# Substitutions in a nanobody against ribonuclease VapC

The starting design is a nanobody of 113 residues, and its target is ribonuclease VapC from an Omnitrophica bacterium. Every structure and every effect on binding described here is a model's prediction, plausible but unmeasured.

Target sequence: MIVLDTHVLIWLALIPGNLSKTASARISEESLAISAIAFLEIGHLLRKGRLKISATLTEFVNSLIETYEIEVIPLTPEIVEISIALLPEVNADPADRIIAASAIYLNAPLVTKDKNLRKAKIVSTVW

Starting nanobody: DVQLVESGGGLVQPGGSLRLSCAASESISSSDTMAWYRQGPGEQRELVAVITGGGRAFYADSVKGRFTISRDNAKNMVYLLMSNLRPEDTAVYYCNRGGRDPWGQGTQVTVSS

Computed backbone of the complex, before any changes:
Amino acid sequence: MIVLDTHVLIWLALIPGNLSKTASARISEESLAISAIAFLEIGHLLRKGRLKISATLTEFVNSLIETYEIEVIPLTPEIVEISIALLPEVNADPADRIIAASAIYLNAPLVTKDKNLRKAKIVSTVW
Amino acid sequence: DVQLVESGGGLVQPGGSLRLSCAASESISSSDTMAWYRQGPGEQRELVAVITGGGRAFYADSVKGRFTISRDNAKNMVYLLMSNLRPEDTAVYYCNRGGRDPWGQGTQVTVSS
Repeated sequence: MIVLDTHVLIWLALIPGNLSKTASARISEESLAISAIAFLEIGHLLRKGRLKISATLTEFVNSLIETYEIEVIPLTPEIVEISIALLPEVNADPADRIIAASAIYLNAPLVTKDKNLRKAKIVSTVW
Repeated sequence: DVQLVESGGGLVQPGGSLRLSCAASESISSSDTMAWYRQGPGEQRELVAVITGGGRAFYADSVKGRFTISRDNAKNMVYLLMSNLRPEDTAVYYCNRGGRDPWGQGTQVTVSS
């Protein structure tokens, strides 16, 4: 099992050429998970016009989950506790902290391009 | 605020063991997330282990299977049992309530042959 960050999910759907060779290979070989917080992030990108698609948020997300058999990880109190313990210098964005905490909770690698997360020792990363 | 005092550090050979202790100046709520952090020479402070209010423990990949975090709320204590220590485990170790101020002075662990 591997956890995708929000941008990796978007690239998988829309611009697979943005994925590294390593990330693309692992995505094809492993079961996939995403944090439910990724839906909030996609919604914000749509609202701000930074992501443009012809479908609704619901249609886009449900299609990806179904197509790739993605496990959706809920925002649980235990995941929040882990996210609070992450130091701000390593992961200042609340959504990124939740995503990293979800990967820690699952004992699973996180597929991310983010340099700060890739330098952090608390979570295994793939890029 | 709660004062936290770390102890139990020292000089140890590779493969050795240490037990770190963290004493709180007042009661730690059973709902508080407690954690151990470490800072090596010239490095940023990093999370090592977390124990949630529910009592579940989570670990950095580099210490899994070697370190154990535990808590004794009746004694206002948090522990870090470290085994099979490696030179890269050399750091000042800090106990904290989920990364919040204030921080203690920490306890030095040095792993050297």

Residues are numbered sequentially along each chain, without an antibody numbering scheme.

The nanobody sits against a patch of target helices and neighbouring loops. In CDR1, its T33 hydrogen bonds to the target's E81. In CDR2, R56 forms a salt bridge with the target's E78 and a hydrogen bond with Y105, while F58 lies against the target's I82, I104 and Y105.

The framework also takes part. Its Y37, R45 and W103 gather around the target's L87, and Y37 hydrogen bonds to the backbone of A85. The nanobody's L47 and A60 meet the target's I122, E43 and E46 pair with the target's K121, and K64 hydrogen bonds to the target's N107.

Each step makes one substitution in the nanobody and compares the result with the running best.

## Step 1: T33V

Valine replaces T33 in CDR1, where the threonine rests against the target's E81 and hydrogen bonds to it. The substitution is predicted to be beneficial and is carried forward.

Valine has nearly the same shape, with a methyl in place of the hydroxyl. It gives up the hydrogen bond but stays against E81 and adds contact with the target's I84, while the nanobody's L47 picks up the target's L86. Nonpolar packing is probably worth more here than the polar bond.

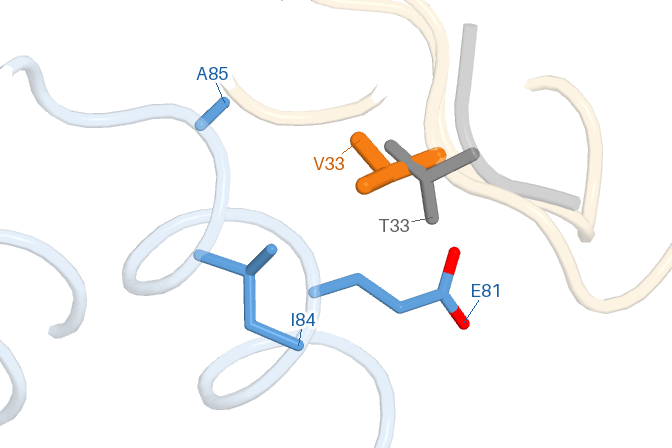
T33V beside the target's E81, I84 and A85, with the old side chain in gray, the new one in orange and target residues in blue. Each close-up shows one of several predicted models, with close polar atoms joined by dashes; the text follows the consensus of the predictions, so the two can differ.

## Step 2: G53N

G53 in CDR2 hydrogen bonds to the target's E81 through its backbone. With asparagine here, the design ranks lower, and the glycine stays.

N53 touches E81 and hydrogen bonds to it, but the backbone bond disappears, as does the contact between the nanobody's T52 and E81. Accommodating the amide may cost the loop its close approach to the glutamate.

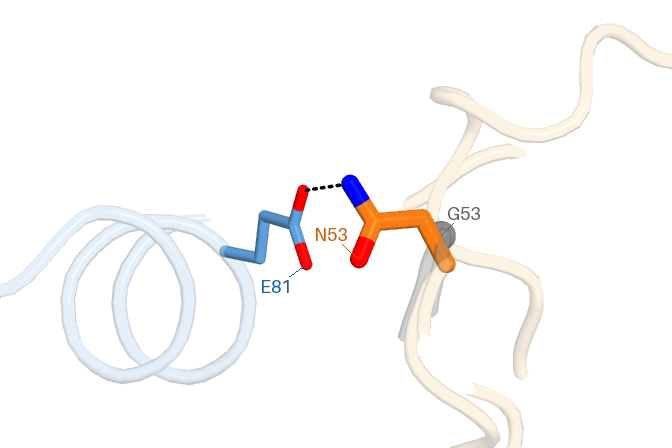
G53N shown with the target's E81.

## Step 3: G98S

In CDR3, G98 only grazes the target's I84 and A85. Changing it to serine comes out behind in the prediction.

S98 makes fuller contact with I84, but in CDR2, T52 loses its contact with E81 and G53 loses its backbone bond to that residue. Even a small side chain here may nudge the nanobody enough to disturb another loop.

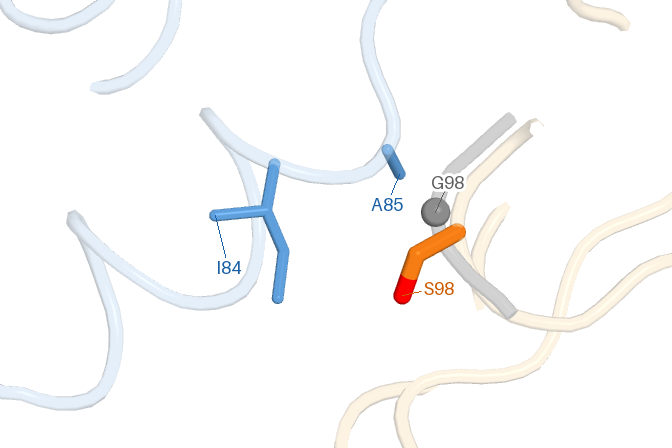
G98S next to the target's I84 and A85.

## Step 4: Y59I

Isoleucine takes the place of Y59, a CDR2 residue that just brushes the target's I122. The design ranks worse than the running best.

I59 has no lasting contact with the target. Since the tyrosine had so little to begin with, the contacts do not explain the drop.

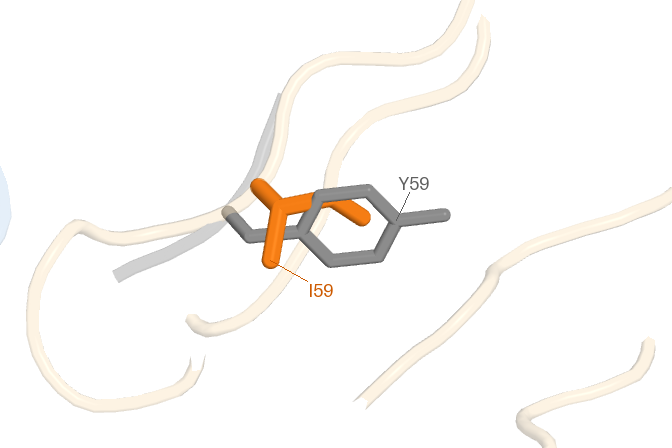
Y59I, with no target residue near enough to draw.

## Step 5: Y59R

The same tyrosine, at the fringe of the target's I122, now becomes arginine. This is predicted to be deleterious, so Y59 remains.

R59 skims the target's I104. Nearby, the nanobody's D61 gains a backbone hydrogen bond with I122 and contact with S124, and K64 settles against N107. However, T52 loses its hydrogen bond to the target's E78, which may matter more than these gains at the edge.

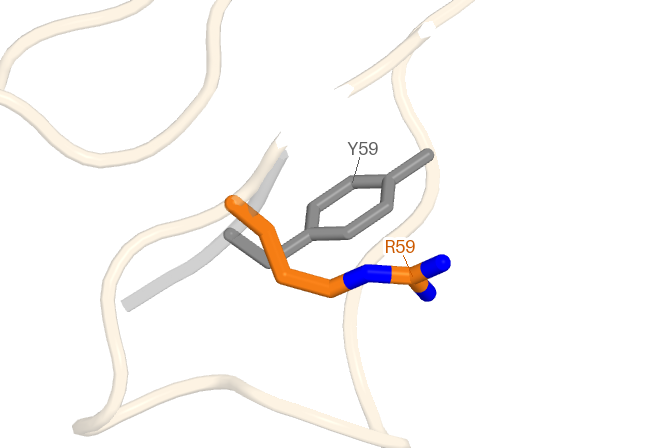
Y59R, with no target residue close enough to appear.

## Step 6: F58Y

Tyrosine adds a hydroxyl to F58, the CDR2 ring that lies against the target's I82, I104 and Y105. The predicted effect is neutral, and the running best keeps its phenylalanine.

Y58 preserves the ring's contacts and hydrogen bonds to the target's E78. Meanwhile, the nanobody's T52 loses its bond to E78, and R56 loses its bond to Y105. Gains and losses seem to cancel.

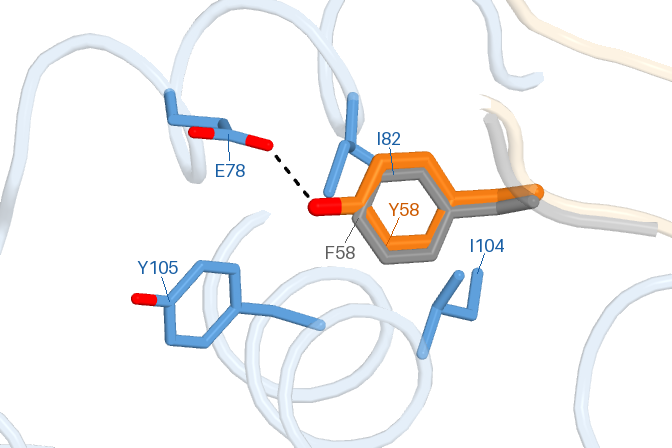
F58Y among the target's E78, I82, I104 and Y105.

## Step 7: F58H

Histidine is next to replace F58 against the target's I82, I104 and Y105. It ranks lower and is not kept.

H58 touches the same residues and hydrogen bonds to E78, while the nanobody's L47 loses contact with L86. A smaller, more polar ring is probably a poorer match for this largely hydrophobic surface, even with the added bond.

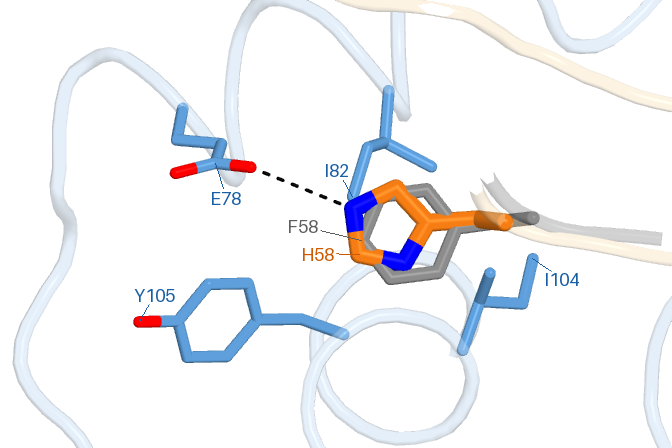
F58H with the target's E78, I82, I104 and Y105.

## Step 8: T52Y

T52 in CDR2 nestles against the target's E78 and E81 and hydrogen bonds to E78. Swapping it for tyrosine puts the design far behind in the prediction.

The model cannot place this variant on the target with confidence, so there are no new contacts to interpret. A likely explanation is that a large ring does not fit where threonine sits so close to the helix.

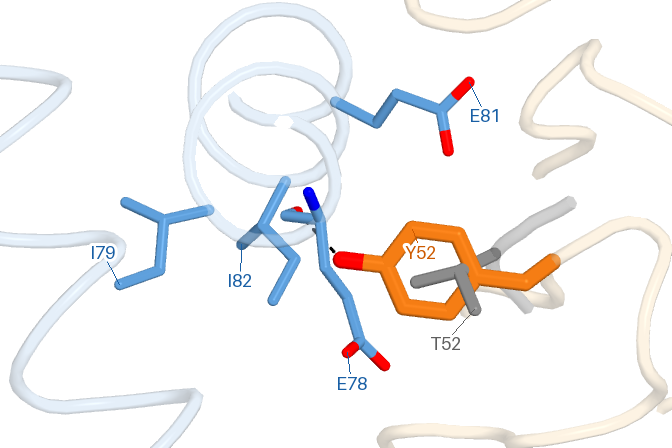
T52Y near the target's E78, I79, E81 and I82.

## Step 9: G53S

Serine goes in at G53, whose backbone hydrogen bonds to the target's E81. The design ranks higher and becomes the running best, now carrying T33V and G53S.

S53 retains the backbone bond and adds a side-chain hydrogen bond to the same glutamate, although T52 loses its contact with E81. Unlike asparagine, serine appears small enough to offer a donor while leaving the backbone bond intact.

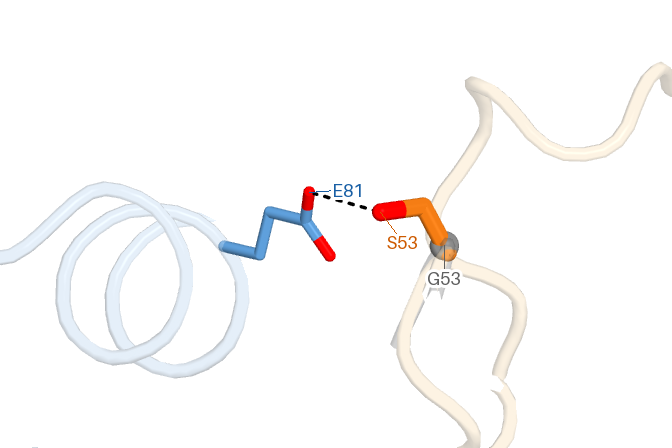
G53S beside the target's E81.

## Step 10: G54S

The neighbouring G54, which has no consistent contact with the target, also becomes serine. The design ranks about level with the running best, and the substitution is not carried forward.

S54 hydrogen bonds to the target's E78. An exposed bond like this may gain little over the bonds both partners would otherwise make with water.

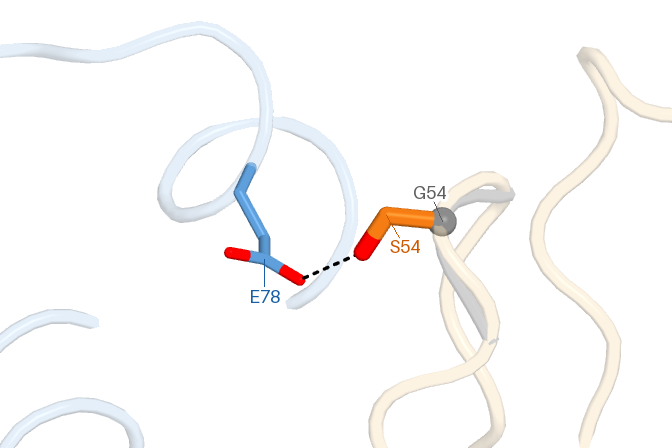
G54S shown with the target's E78.

## Step 11: F58Y

Tyrosine again replaces F58 against the target's I82, I104 and Y105, this time with S53 present. It comes out ahead in the prediction and joins the running best.

Y58 keeps the ring's contacts, hydrogen bonds to E78 and now also rests against it. The nanobody's T52 regains contact with E81 and keeps its bond to E78, though R56 loses its salt bridge to E78 and its bond to Y105.

The only sequence difference from step 6 is S53, which may steady the loop so that T52 and Y58 can share E78. A substitution that is neutral in one background can be worth retesting in another.

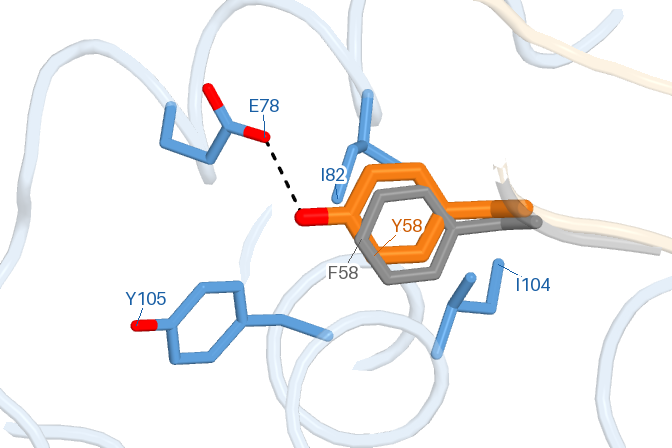
F58Y in the S53 background, with the target's E78, I82, I104 and Y105.

## Step 12: S53D

Aspartate replaces S53, which holds the target's E81 through both backbone and side chain. The prediction is strongly deleterious.

D53 keeps only the backbone bond, and T52 loses its hydrogen bond to E78. Aspartate normally cannot donate a side-chain hydrogen bond, and its negative charge is probably repelled by the target's glutamates.

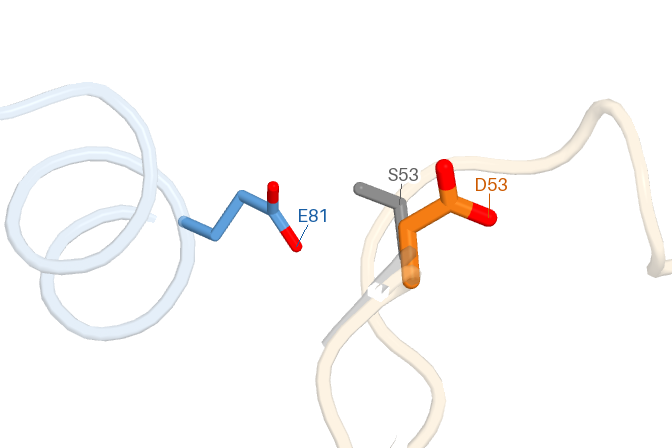
S53D next to the target's E81.

## Step 13: Y58V

Y58 spans the target's E78, I82, I104 and Y105 and hydrogen bonds to E78. With valine in its place, the design ranks worse.

V58 reaches only I104. The nanobody's R56 gains contact with Y105, but T52 no longer lies against E78. Hydrophobicity alone seems insufficient here, as the site appears to need the reach of a full aromatic ring.

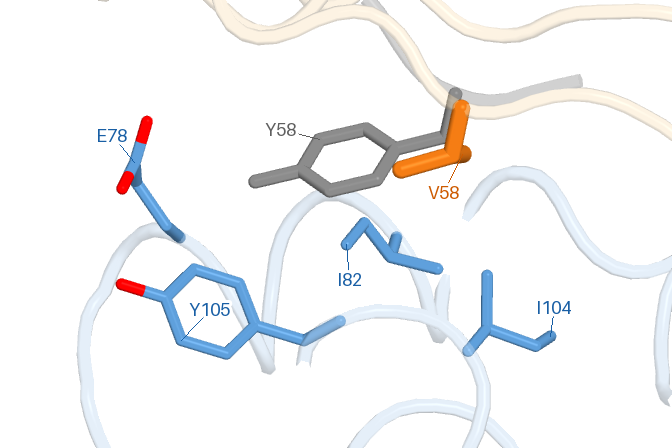
Y58V among the target's E78, I82, I104 and Y105.

## Step 14: S53H

Histidine is tried at S53, in place of the hydroxyl that bonds to the target's E81. The design ranks far lower, and serine stays.

H53 retains the backbone bond but makes none through its side chain. Glycine also lacked that bond, so the size of the drop may reflect a ring too bulky for this spot.

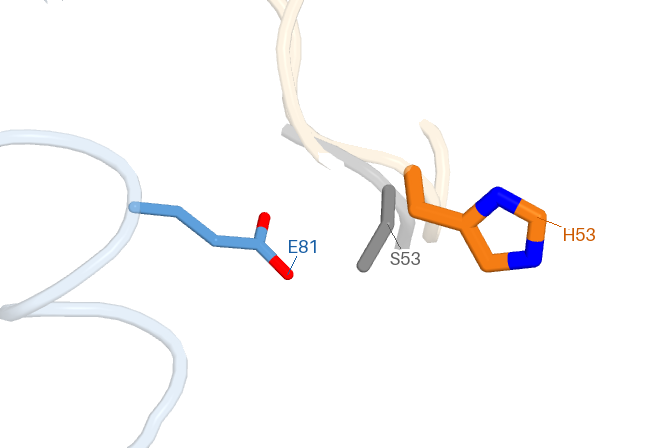
S53H beside the target's E81.

## Step 15: V50A

V50 in CDR2 sits against the target's A85. Trimming it to alanine is predicted to be highly deleterious.

A50 hardly reaches A85, and the nanobody's R56 loses contact with E78. Because the target's alanine is so short, the nanobody probably has to supply the bulk, and removing it would leave a gap within the interface.

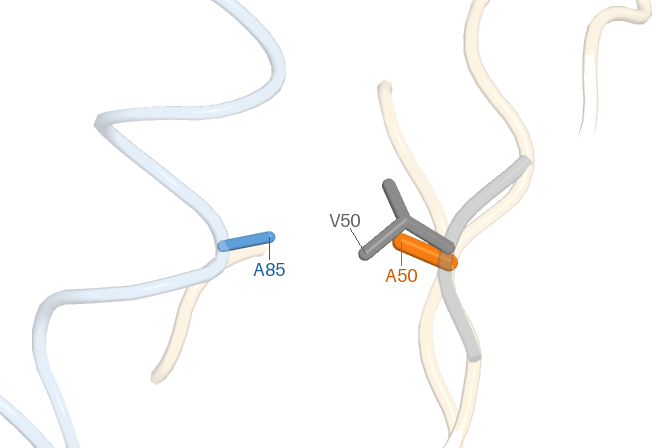
V50A opposite the target's A85.

## Step 16: Y59D

Aspartate replaces Y59 and its glancing contact with the target's I122. The substitution is predicted to be neutral and is not adopted.

D59 makes no persistent contact. The nanobody's D61 gains backbone hydrogen bonds with the target's K121 and I122 and touches V123, while E46 loses its salt bridge to K121 and L47 leaves A85 and L86. This looks like an even trade, though it does not clearly explain why aspartate fares better than isoleucine or arginine did.

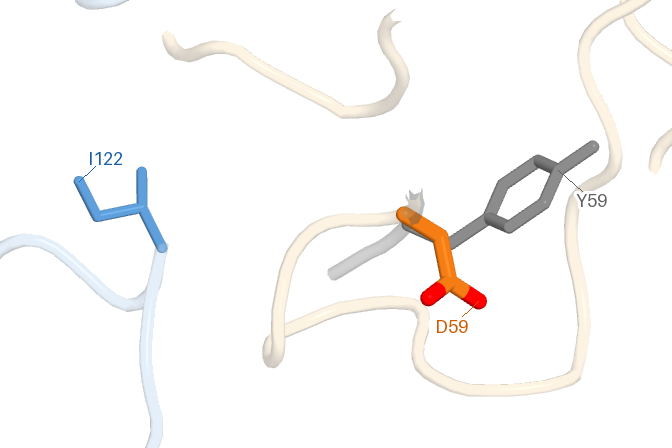
Y59D shown with the target's I122.

## Step 17: R56N

In the running best, R56 of CDR2 leans on the target's E78 without forming a salt bridge. Changing it to asparagine leaves the ranking essentially unchanged, so arginine remains.

N56 stays against E78 and hydrogen bonds to it. With T52 and Y58 already bonded to that glutamate, a positive charge here appears dispensable.

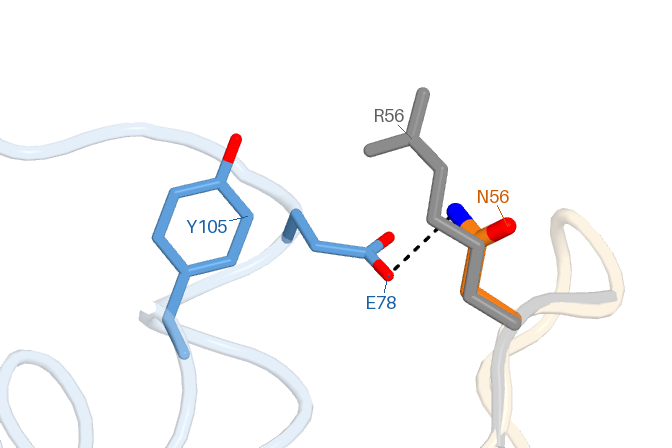
R56N near the target's E78 and Y105.

## Step 18: A35K

A35 in CDR1, in faint contact with the target's A85, becomes lysine. The design comes out far behind in the prediction.

K35 hydrogen bonds to the backbone of the target's A85 and L87 and forms a salt bridge with E89, but the whole nanobody shifts. Its V33 moves from E81 and I84 onto A85, and Y37 trades its bond to the A85 backbone for one to E89. The long, charged side chain seems to find partners only by displacing a better arrangement.

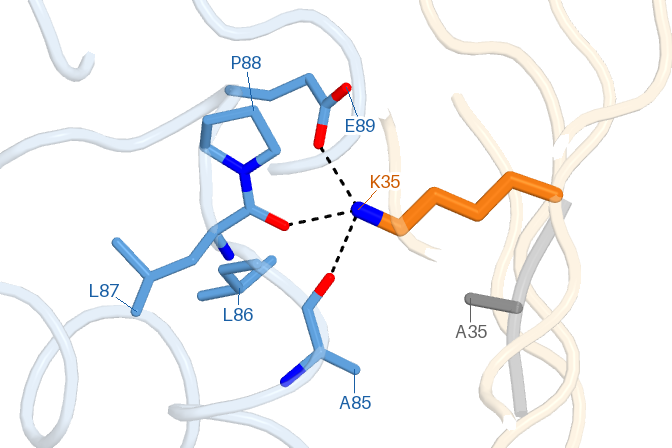
A35K with the target's A85, L86, L87, P88 and E89.

## Step 19: V33I

Isoleucine adds a carbon to V33, which rests against the target's E81 and I84. The design ranks lower, and valine is retained.

Despite being larger, I33 touches only E81 and loses I84. Both threonine and isoleucine lack that contact, suggesting that the site favors valine's size as well as its nonpolar character.

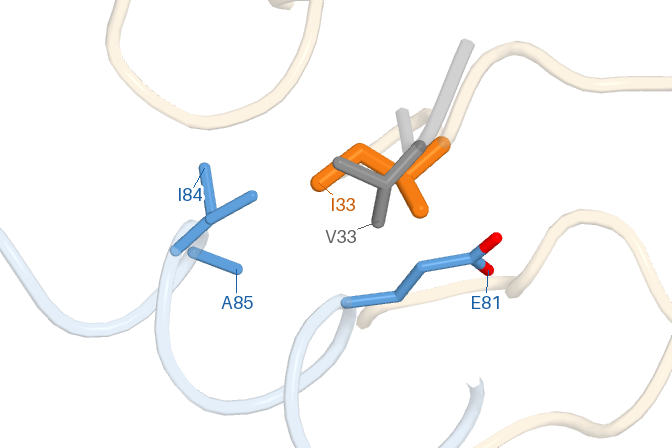
V33I beside the target's E81, I84 and A85.

## The resulting design

The best design overall is the one from step 11, carrying T33V, G53S and F58Y. It ranks far higher than the starting nanobody, and its predicted interface is moderately confident.

Final sequence: DVQLVESGGGLVQPGGSLRLSCAASESISSSDVMAWYRQGPGEQRELVAVITSGGRAYYADSVKGRFTISRDNAKNMVYLLMSNLRPEDTAVYYCNRGGRDPWGQGTQVTVSS

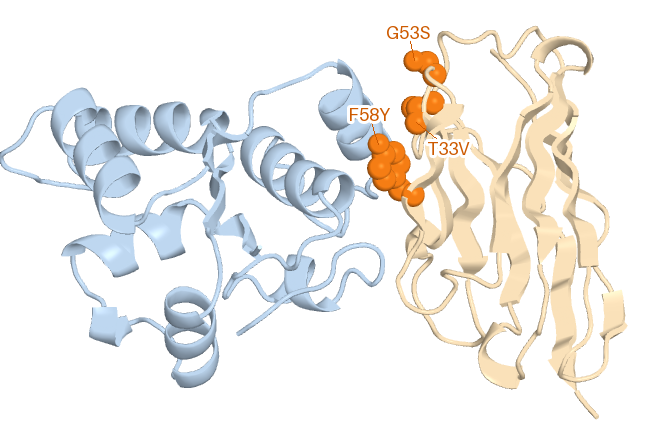
The whole final complex, with the target in pale blue, the nanobody in pale orange and the side chains that differ from the start as orange spheres.

## What this target wants from a binder

The predictions favor small, uncharged hydrogen bond donors close to the target's E78 and E81. The nanobody's T52 bonds to E78, and S53 holds E81 through backbone and side chain. Tyrosine at 52 and aspartate or histidine at 53 carry large predicted penalties, and asparagine at 53 also ranks lower. Additional bonds to E78 from positions 54 or 56 bring no predicted gain.

On the hydrophobic surfaces, the predictions favor a close match in size. Valine suits position 33 against the target's I84, and V50 needs its bulk against A85. Position 58 calls for a full aromatic ring across I82, I104 and Y105, with tyrosine preferred once S53 is present.

The framework supplies the rest of the modelled interface: Y37, R45 and W103 around the target's L87, L47 and A60 at I122, E46 at K121, and K64 at N107. These positions were not varied, so their preferences remain untested.

The predictions argue against lysine at 35 and serine at 98, and none of the replacements tried at 59 improves on tyrosine. Above all, they favor substitutions that preserve the existing fit along the target's helix from E78 to A85, since new contacts gained at its expense tend not to pay.